Minibinder variants against a Hypocreales CST complex protein

A tryptophan on a β-strand was the landmark of the binding site on the target, a telomere capping, CST complex subunit-domain-containing protein from Hypocreales. The site also took in neighbouring strands, several loops and one face of a helix. The starting design was a helical minibinder of 75 residues, and each mutant was made from the best design so far. All structures and binding effects described here were predicted by computation, not measured in a laboratory.

Target sequence: MSRGPPPSKLCFLSQVPAQKTGVKVRFLGCVTSYDTQTATVHLGHVYPRGTNVLVAVDLHLVLETMKPGMTDVGEWVNVVGYVEDGRVQALMIWSTGPLDVGEYERAVEEAMALG

Starting binder sequence: MSRALRSLYIQLNIAGLDGIEAVERAAERVREVLERAGDEDDRRTLRRAIEILERMRRGGIDPADIEELLRVIRR

Predicted structure:
Amino acid sequence: MSRGPPPSKLCFLSQVPAQKTGVKVRFLGCVTSYDTQTATVHLGHVYPRGTNVLVAVDLHLVLETMKPGMTDVGEWVNVVGYVEDGRVQALMIWSTGPLDVGEYERAVEEAMALG
Amino acid sequence: MSRALRSLYIQLNIAGLDGIEAVERAAERVREVLERAGDEDDRRTLRRAIEILERMRRGGIDPADIEELLRVIRR
């Protein structure tokens, strides 16, 4: 079971900085800024309420798969990647399309409670 | 969009379609929804979703296919 590539750990963006380096995570985030010189996007997701966490995501490994507009401020994206010192090295990134973020939050909480 | 398709859309967003095993589980879930679907537009949507997931399972996982899958389910 665990001998293959590790499954990604589903978490809220606000939980990512607390993950240990080397943990593979997946999470939803909204683009707040993009630095083209470092290929780094900053993502946010205000949940739980009052959260003010930004996660820096390095896009170097996924640049060839990205589409125009994915790094526009306000875009919601899914990220799969490895945590390194509270930052994330993205392995996959894709756009969610129109998503009810509240339903997502409830579904993630339910999924986390089961497992 | 039916309640089943709406639930499926959310589940696909959190599924982490980042490996073949996850793709296979997603395809099985879509087939289960298809078995219960009565509306022909929903059934057409679900069959298309299965086609996309099978393409990913056989040919590898491309984020563009994930985006297409989400677009199809949302329609």

1. Within the binder, the P63→A replacement did not appreciably alter predicted affinity for the target. In helix 4, the proline had grazed target T65, M92, I93 and W94, and alanine kept a similarly light contact with all but T65. Neither side chain engaged this surface closely, which may explain why the exchange mattered so little. The starting design was retained.

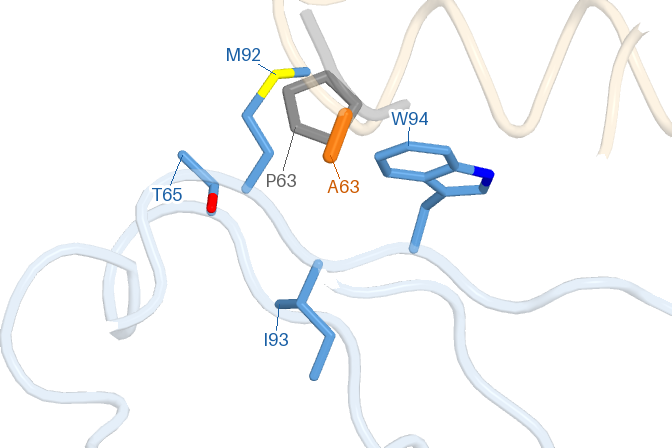
The binder's P63→A replacement, with the old side chain in gray, the new one in orange and target T65, M92, I93 and W94 in blue. Here and below, any dashes link polar atoms that lie close in one sampled model; the text counts only contacts that most of the models share.

2. As a result of D62→S together with P63→A, predicted affinity toward the target was gained. D62, in the loop before helix 4, had made no steady target contact, whereas serine lightly touched target M92. A63 again grazed target M92, I93 and W94, and elsewhere binder R6 lost its salt bridge with target E103. Since P63→A alone had made little difference, the gain probably came from the serine or from the two in combination. A small, uncharged residue may sit more comfortably than a carboxylate beside methionine. Both replacements were carried forward.

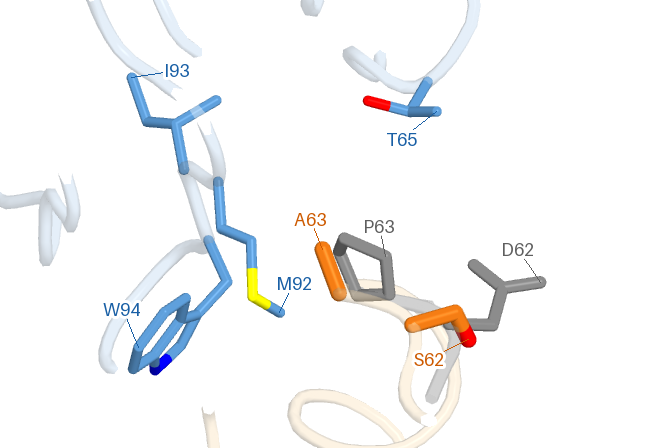
The binder's D62→S and P63→A replacements beside target T65, M92, I93 and W94.

3. Relative to the best design so far, Q11→Y made the modelled interaction with the target stronger. Neither glutamine nor tyrosine at this helix 1 position had a steady contact with the target, so the contacts did not explain the improvement. Y11 was kept.

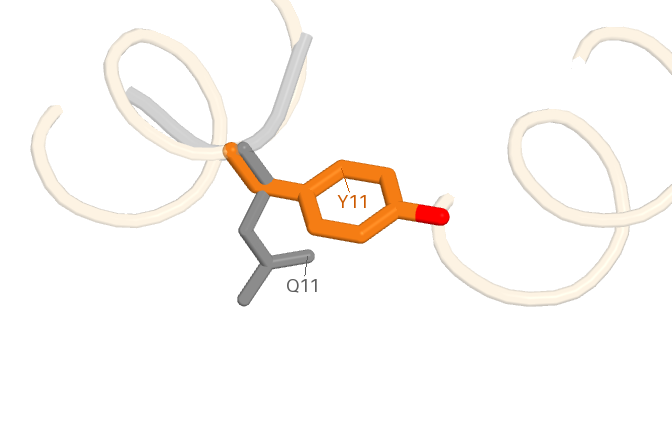
The binder's Q11→Y replacement, with no target residue near enough to be drawn.

4. D18→N with A63→E made predicted binding much weaker. From a binder loop, D18 had formed a hydrogen bond with target S8 and a salt bridge with target K24 while resting against target V80. A63 had lain at the edge of target M92, I93 and W94. The mutant could not be placed reliably on the target, so its contacts were unknown. Removing a charge near the lysine or adding one near a hydrophobic patch could each have been costly. Neither replacement was kept.

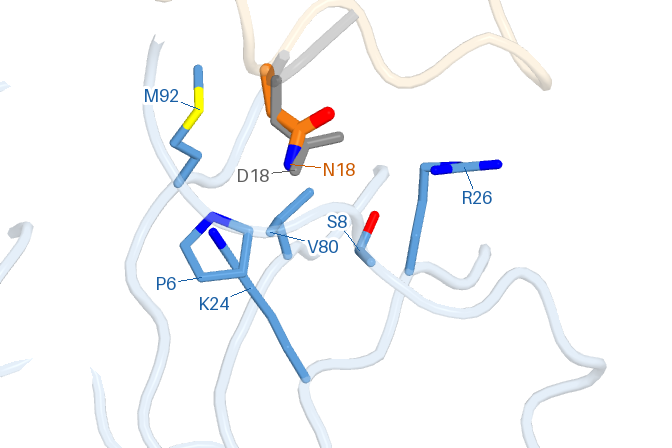
The binder's D18→N replacement with target P6, S8, K24, R26, V80 and M92.

5. Within the binder, the A15→L and R74→L replacements greatly decreased computed affinity for the target. A15, in the loop after helix 1, had just brushed target R26, and R74 in helix 4 had leaned on target P98. No dependable bound arrangement emerged for this mutant. Leucine may have been too bulky at position 15 or a poor substitute for the long, charged side chain at 74, but the two effects could not be separated. Both replacements were dropped.

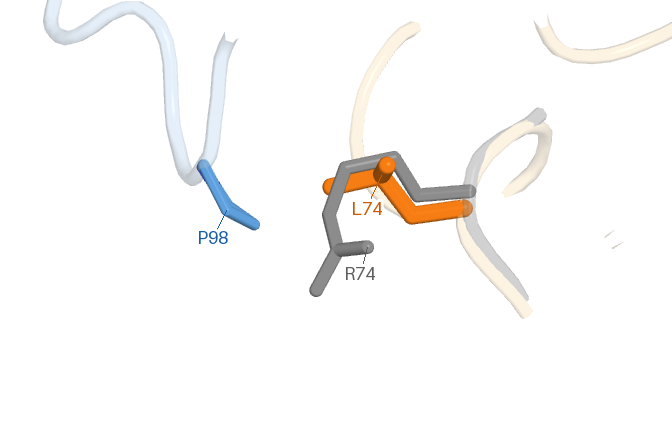
The binder's R74→L replacement next to target P98.

6. As a result of I10→L and R74→Q, a large amount of predicted affinity was lost. Leucine in helix 1 lay against target E103 and Y104 as isoleucine had, and glutamine at position 74 still met target P98. The unchanged partners left the loss unexplained. Isoleucine and leucine branch at different carbons, so the fit against the target helix may have suffered, although removing the arginine could equally have been responsible. The mutant was set aside.

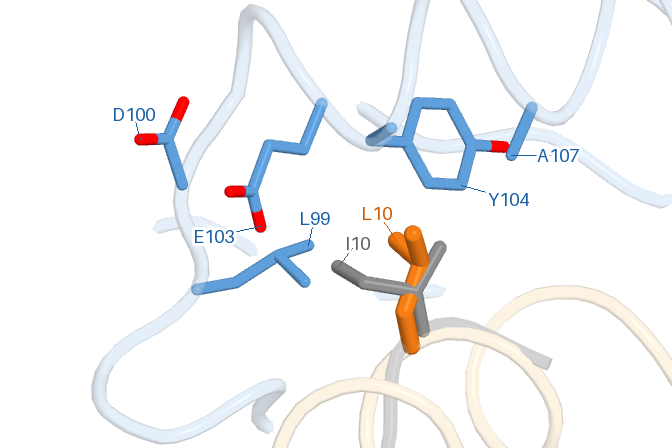
The binder's I10→L replacement among target L99, D100, E103, Y104 and A107.

7. Relative to the best design so far, D18→E with R25→E made the predicted interaction stronger. E18 preserved the hydrogen bond to target S8 and the packing against target V80, and it added a hydrogen bond to the S8 backbone, although the salt bridge with target K24 disappeared. The extra methylene of glutamate plausibly let its carboxylate reach the main chain. Position 25, in helix 2, had no steady target contact before or after, but its charge reversal could also have contributed. Both replacements were carried forward.

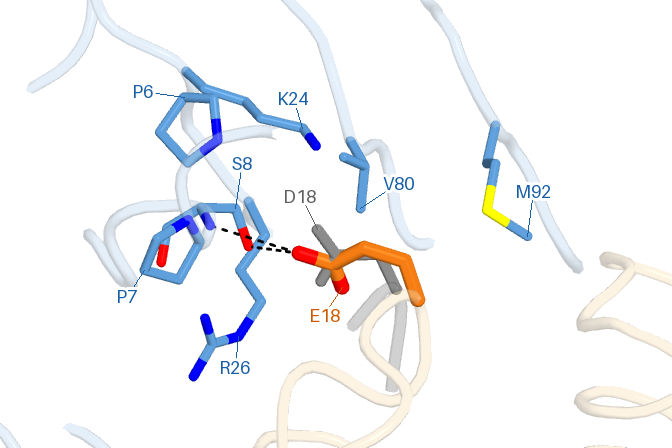
The binder's D18→E replacement with target P6, P7, S8, K24, R26, V80 and M92.

8. Y9→S made modelled binding much weaker. From helix 1, the tyrosine had hydrogen bonded to the backbone of target T96 and P98 and packed against the same loop, including L99. Serine held none of these contacts, and renewed packing and a salt bridge between binder R6 and target E103 did not compensate. Serine also has a hydroxyl, so this single replacement suggested that the reach and broad ring of tyrosine were what suited the loop. Y9 stayed.

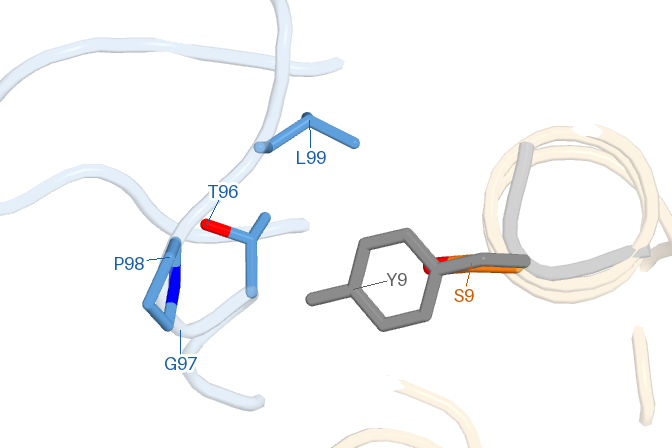
The binder's Y9→S replacement beside target T96, G97, P98 and L99.

9. Within the binder, S62→D and R71→L sharply decreased expected affinity for the target. Aspartate grazed target M92 much as serine had. R71 in helix 4 had sat near the like charge of target K67, while leucine made no steady contact. Binder E18 also gained a salt bridge with target K24 and lost its packing against target V80. Restoring D62 may have undone the gain seen in mutant 2, though a cost from the leucine could not be excluded. Any relief of charge repulsion was evidently outweighed, and neither replacement was kept.

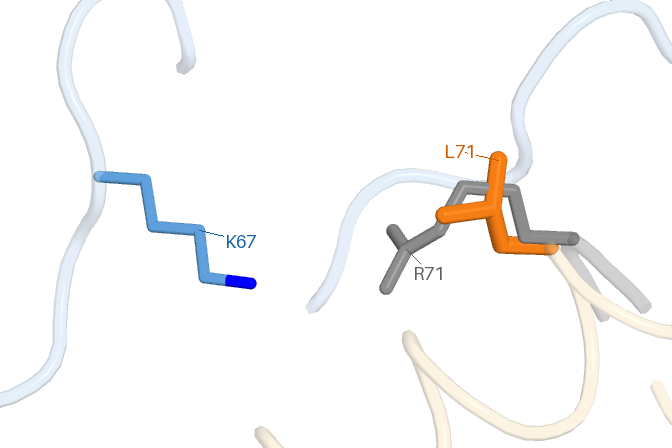
The binder's R71→L replacement near target K67.

10. As a result of R75→G, computed affinity toward the target was gained. This was the binder's C-terminal residue, and it had no lasting contact with the target as either arginine or glycine. The replacement removed a positive charge, but no interface contact accounted for the benefit. G75 became part of the best design so far.

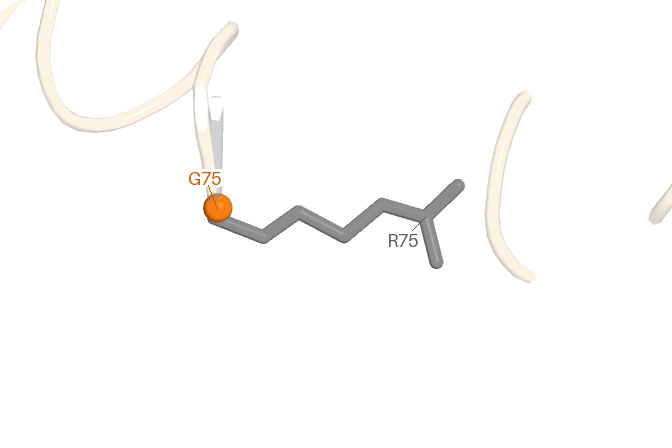
The binder's R75→G replacement, with no target residue close enough to appear.

11. Relative to the best design so far, I14→V with R74→L made the predicted interaction weaker. I14, at the end of helix 1, had nestled against target L10, Y104 and A107. Valine kept the backbone hydrogen bond to target R26, but its side chain met target Y104 and V108 instead. L74 still rested on target P98. Elsewhere, binder Y9 lost its hydrogen bond to the target P98 backbone, binder N13 gained packing against target T96, and binder E18 formed a salt bridge with target R26. The smaller valine may have filled the hydrophobic patch less well, but its effect was not isolated. Both replacements were discarded.

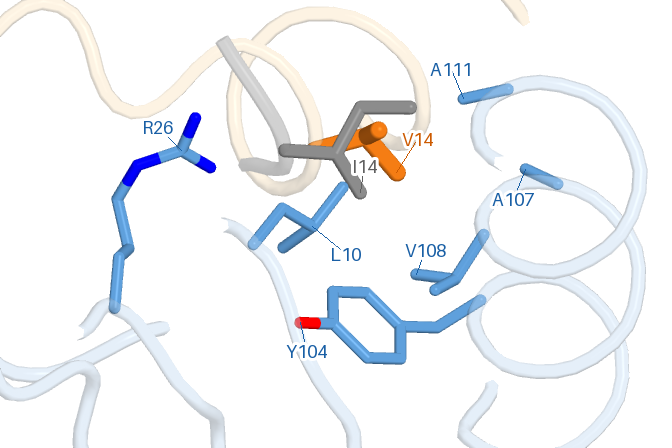
The binder's I14→V replacement among target L10, R26, Y104, A107, V108 and A111.

12. I66→V with R71→K made predicted binding weaker. Both positions lay in helix 4. Valine still packed against target W94, while lysine no longer sat close to target K67 and had no steady partner. Binder R6 gained packing against target E103, and binder E18 gained a salt bridge with target K24. With one carbon fewer, valine may have covered less of the tryptophan ring, though the loss of R71 could also have mattered. I66 and R71 were retained.

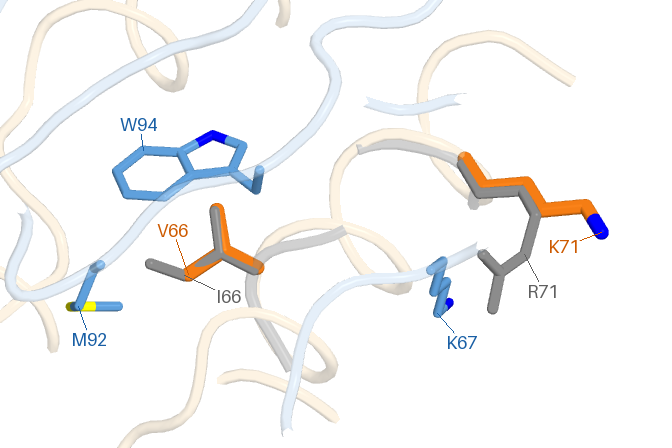
The binder's I66→V and R71→K replacements with target K67, M92 and W94.

13. Within the binder, the S62→Y replacement decreased modelled affinity for the target. Despite its size, tyrosine only skimmed target M92, as serine had, and a new salt bridge between binder E24 and target R3 brought no net benefit. Together with the aspartate results, this suggested that a small, neutral side chain suited this loop position. S62 stayed.

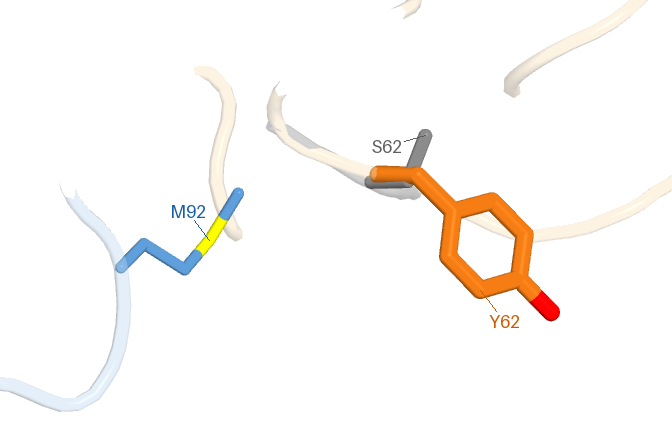
The binder's S62→Y replacement next to target M92.

14. As a result of E21→V and A63→P, predicted affinity was lost. In the best design so far, E21 in helix 2 had hydrogen bonded to target S2 and packed against it, and valine did neither. Proline at position 63 rested against target M92. Proline and alanine had been nearly interchangeable in mutant 1, which made the lost S2 contact the likelier cause, although that comparison had been made before the neighbouring D62 became serine. Neither replacement was carried forward.

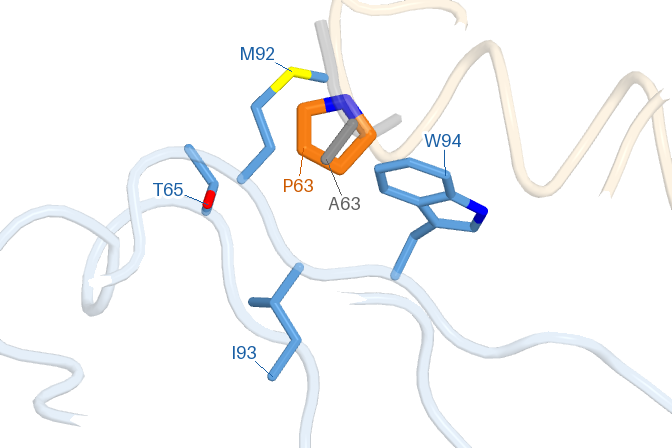
The binder's A63→P replacement beside target T65, M92, I93 and W94.

15. Relative to the best design so far, G60→E made the computed interaction neither clearly stronger nor clearly weaker. This loop position had no steady target contact with either residue, consistent with a spot that could accept a charged side chain without gaining from it. G60 was left in place.

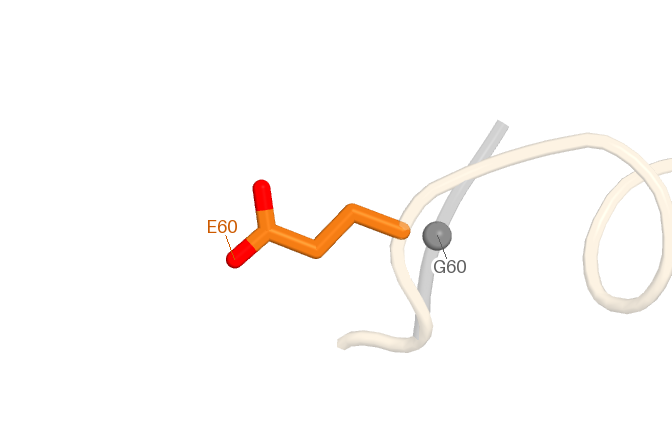
The binder's G60→E replacement, with no target residue within drawing distance.

16. I20→V made predicted binding weaker. Neither residue at this helix 2 position contacted the target steadily, but nearby binder E18 lost its packing against target V80 and gained a salt bridge with target K24. The effect may therefore have been indirect, with the larger isoleucine helping to position the loop that carried E18. I20 was retained.

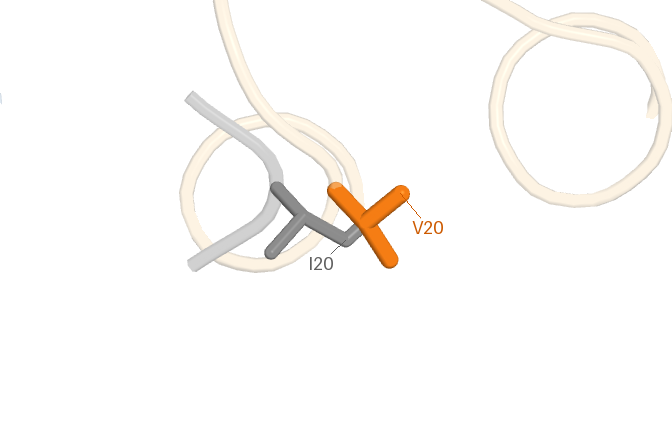
The binder's I20→V replacement, with no target residue near enough to be shown.

17. Within the binder, E21→Q and L70→Q greatly decreased predicted affinity for the target. Q21 gave up the contacts with target S2 and only brushed target R3. L70 in helix 4 had by this stage been in light contact with target W94, S95 and T96, whereas glutamine hydrogen bonded to W94 and the S95 backbone and packed against T96. Those bonds may not have repaid the cost of taking a polar amide out of water, and the loss at S2 may have added to the damage. The mutant was not kept.

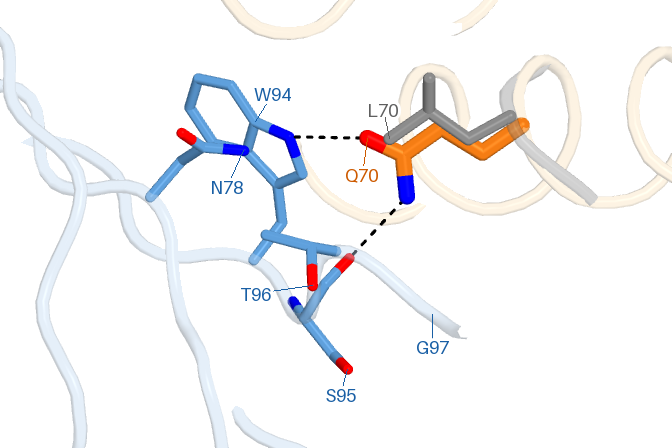
The binder's L70→Q replacement with target N78, W94, S95, T96 and G97.

18. As a result of Y9→Q and A63→L, much of the modelled affinity was lost. Glutamine kept a hydrogen bond to the backbone of target P98, but lost the one to target T96 and the packing against target L99. Leucine settled against target T65, M92 and W94. Binder R6 also gained packing against target E103, and binder E18 formed salt bridges with target K24 and R26. In light of mutant 8, removal of the tyrosine was the likelier cause, although L63 was never tested alone. Both replacements were dropped.

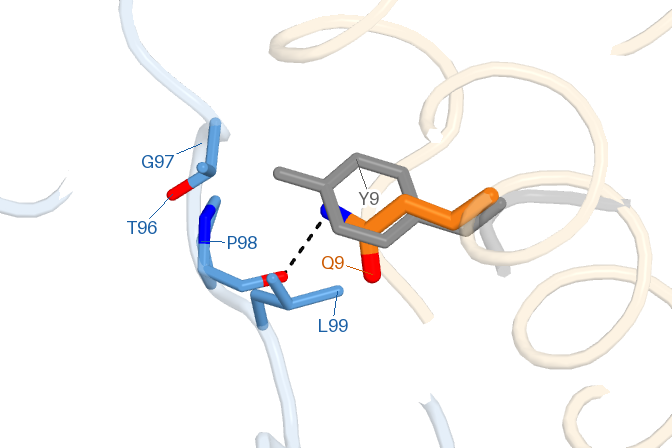
The binder's Y9→Q replacement beside target T96, G97, P98 and L99.

19. Relative to the best design so far, V72→A left the predicted interaction about the same. This helix 4 position made no steady target contact as valine or alanine, which probably explained why it tolerated the smaller side chain. V72 was retained.

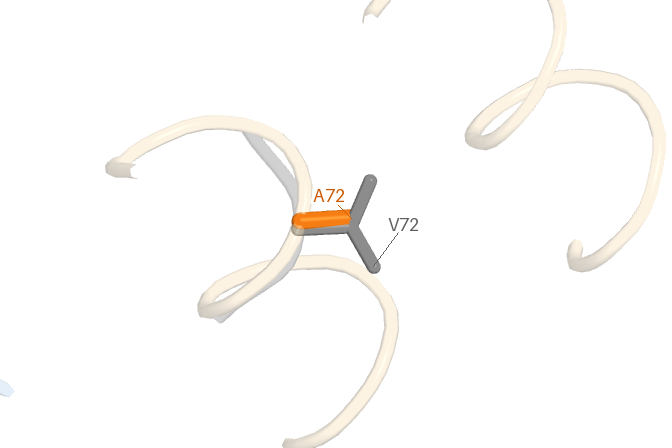
The binder's V72→A replacement, with no target residue close enough to be drawn.

The best design overall was mutant 10, which carried Q11→Y, D18→E, R25→E, D62→S, P63→A and R75→G. It was predicted to bind much more strongly than the starting design, and its interface was modelled with confidence.

Final binder sequence: MSRALRSLYIYLNIAGLEGIEAVEEAAERVREVLERAGDEDDRRTLRRAIEILERMRRGGISAADIEELLRVIRG

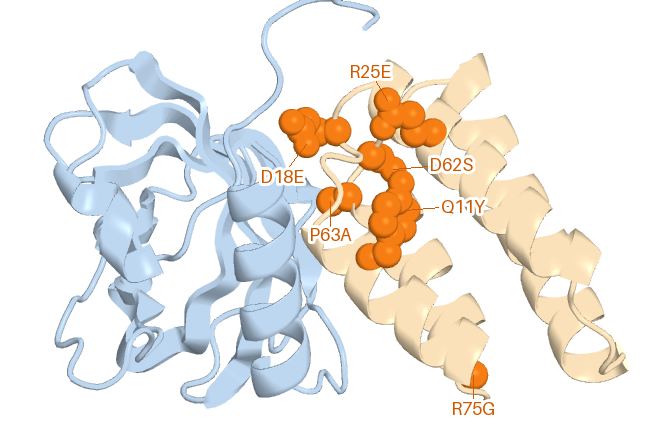
The whole final complex, with the target in pale blue, the binder in pale orange and the side chains that differ from the start as orange spheres.

Against this target, the predictions favored a binder whose helix 1 combined hydrophobic packing with hydrogen bonds. The clearest preference was for tyrosine at position 9, which reached the backbone of target T96 and P98 while covering L99. Isoleucines at binder positions 10 and 14 both met target Y104, and even conservative substitutes fared worse, although each was paired with a replacement of binder R74. Binder N13, never varied, hydrogen bonded to target N78. Beyond helix 1, the favored design had glutamate at 18 for target S8 and V80, glutamate at 21 for target S2, and isoleucine at 20 as a likely support.

Around helix 4, the predictions favored small, neutral residues at 62 and 63, isoleucine at 66 against target W94 and leucine at 70. Binder E67, also never varied, packed against that tryptophan and formed a salt bridge with target K67. Every mutant lacking binder R71 or R74 was predicted to bind more weakly, always with a second replacement present, so keeping both was the cautious choice. Y11 and G75 were favored despite having no steady target contact. The predictions argued against shortening Y9, trimming the isoleucines or placing a bulky or acidic residue at 62. They also argued against trading established contacts for new polar ones, since extra salt bridges and hydrogen bonds repeatedly appeared in mutants with weaker predicted binding.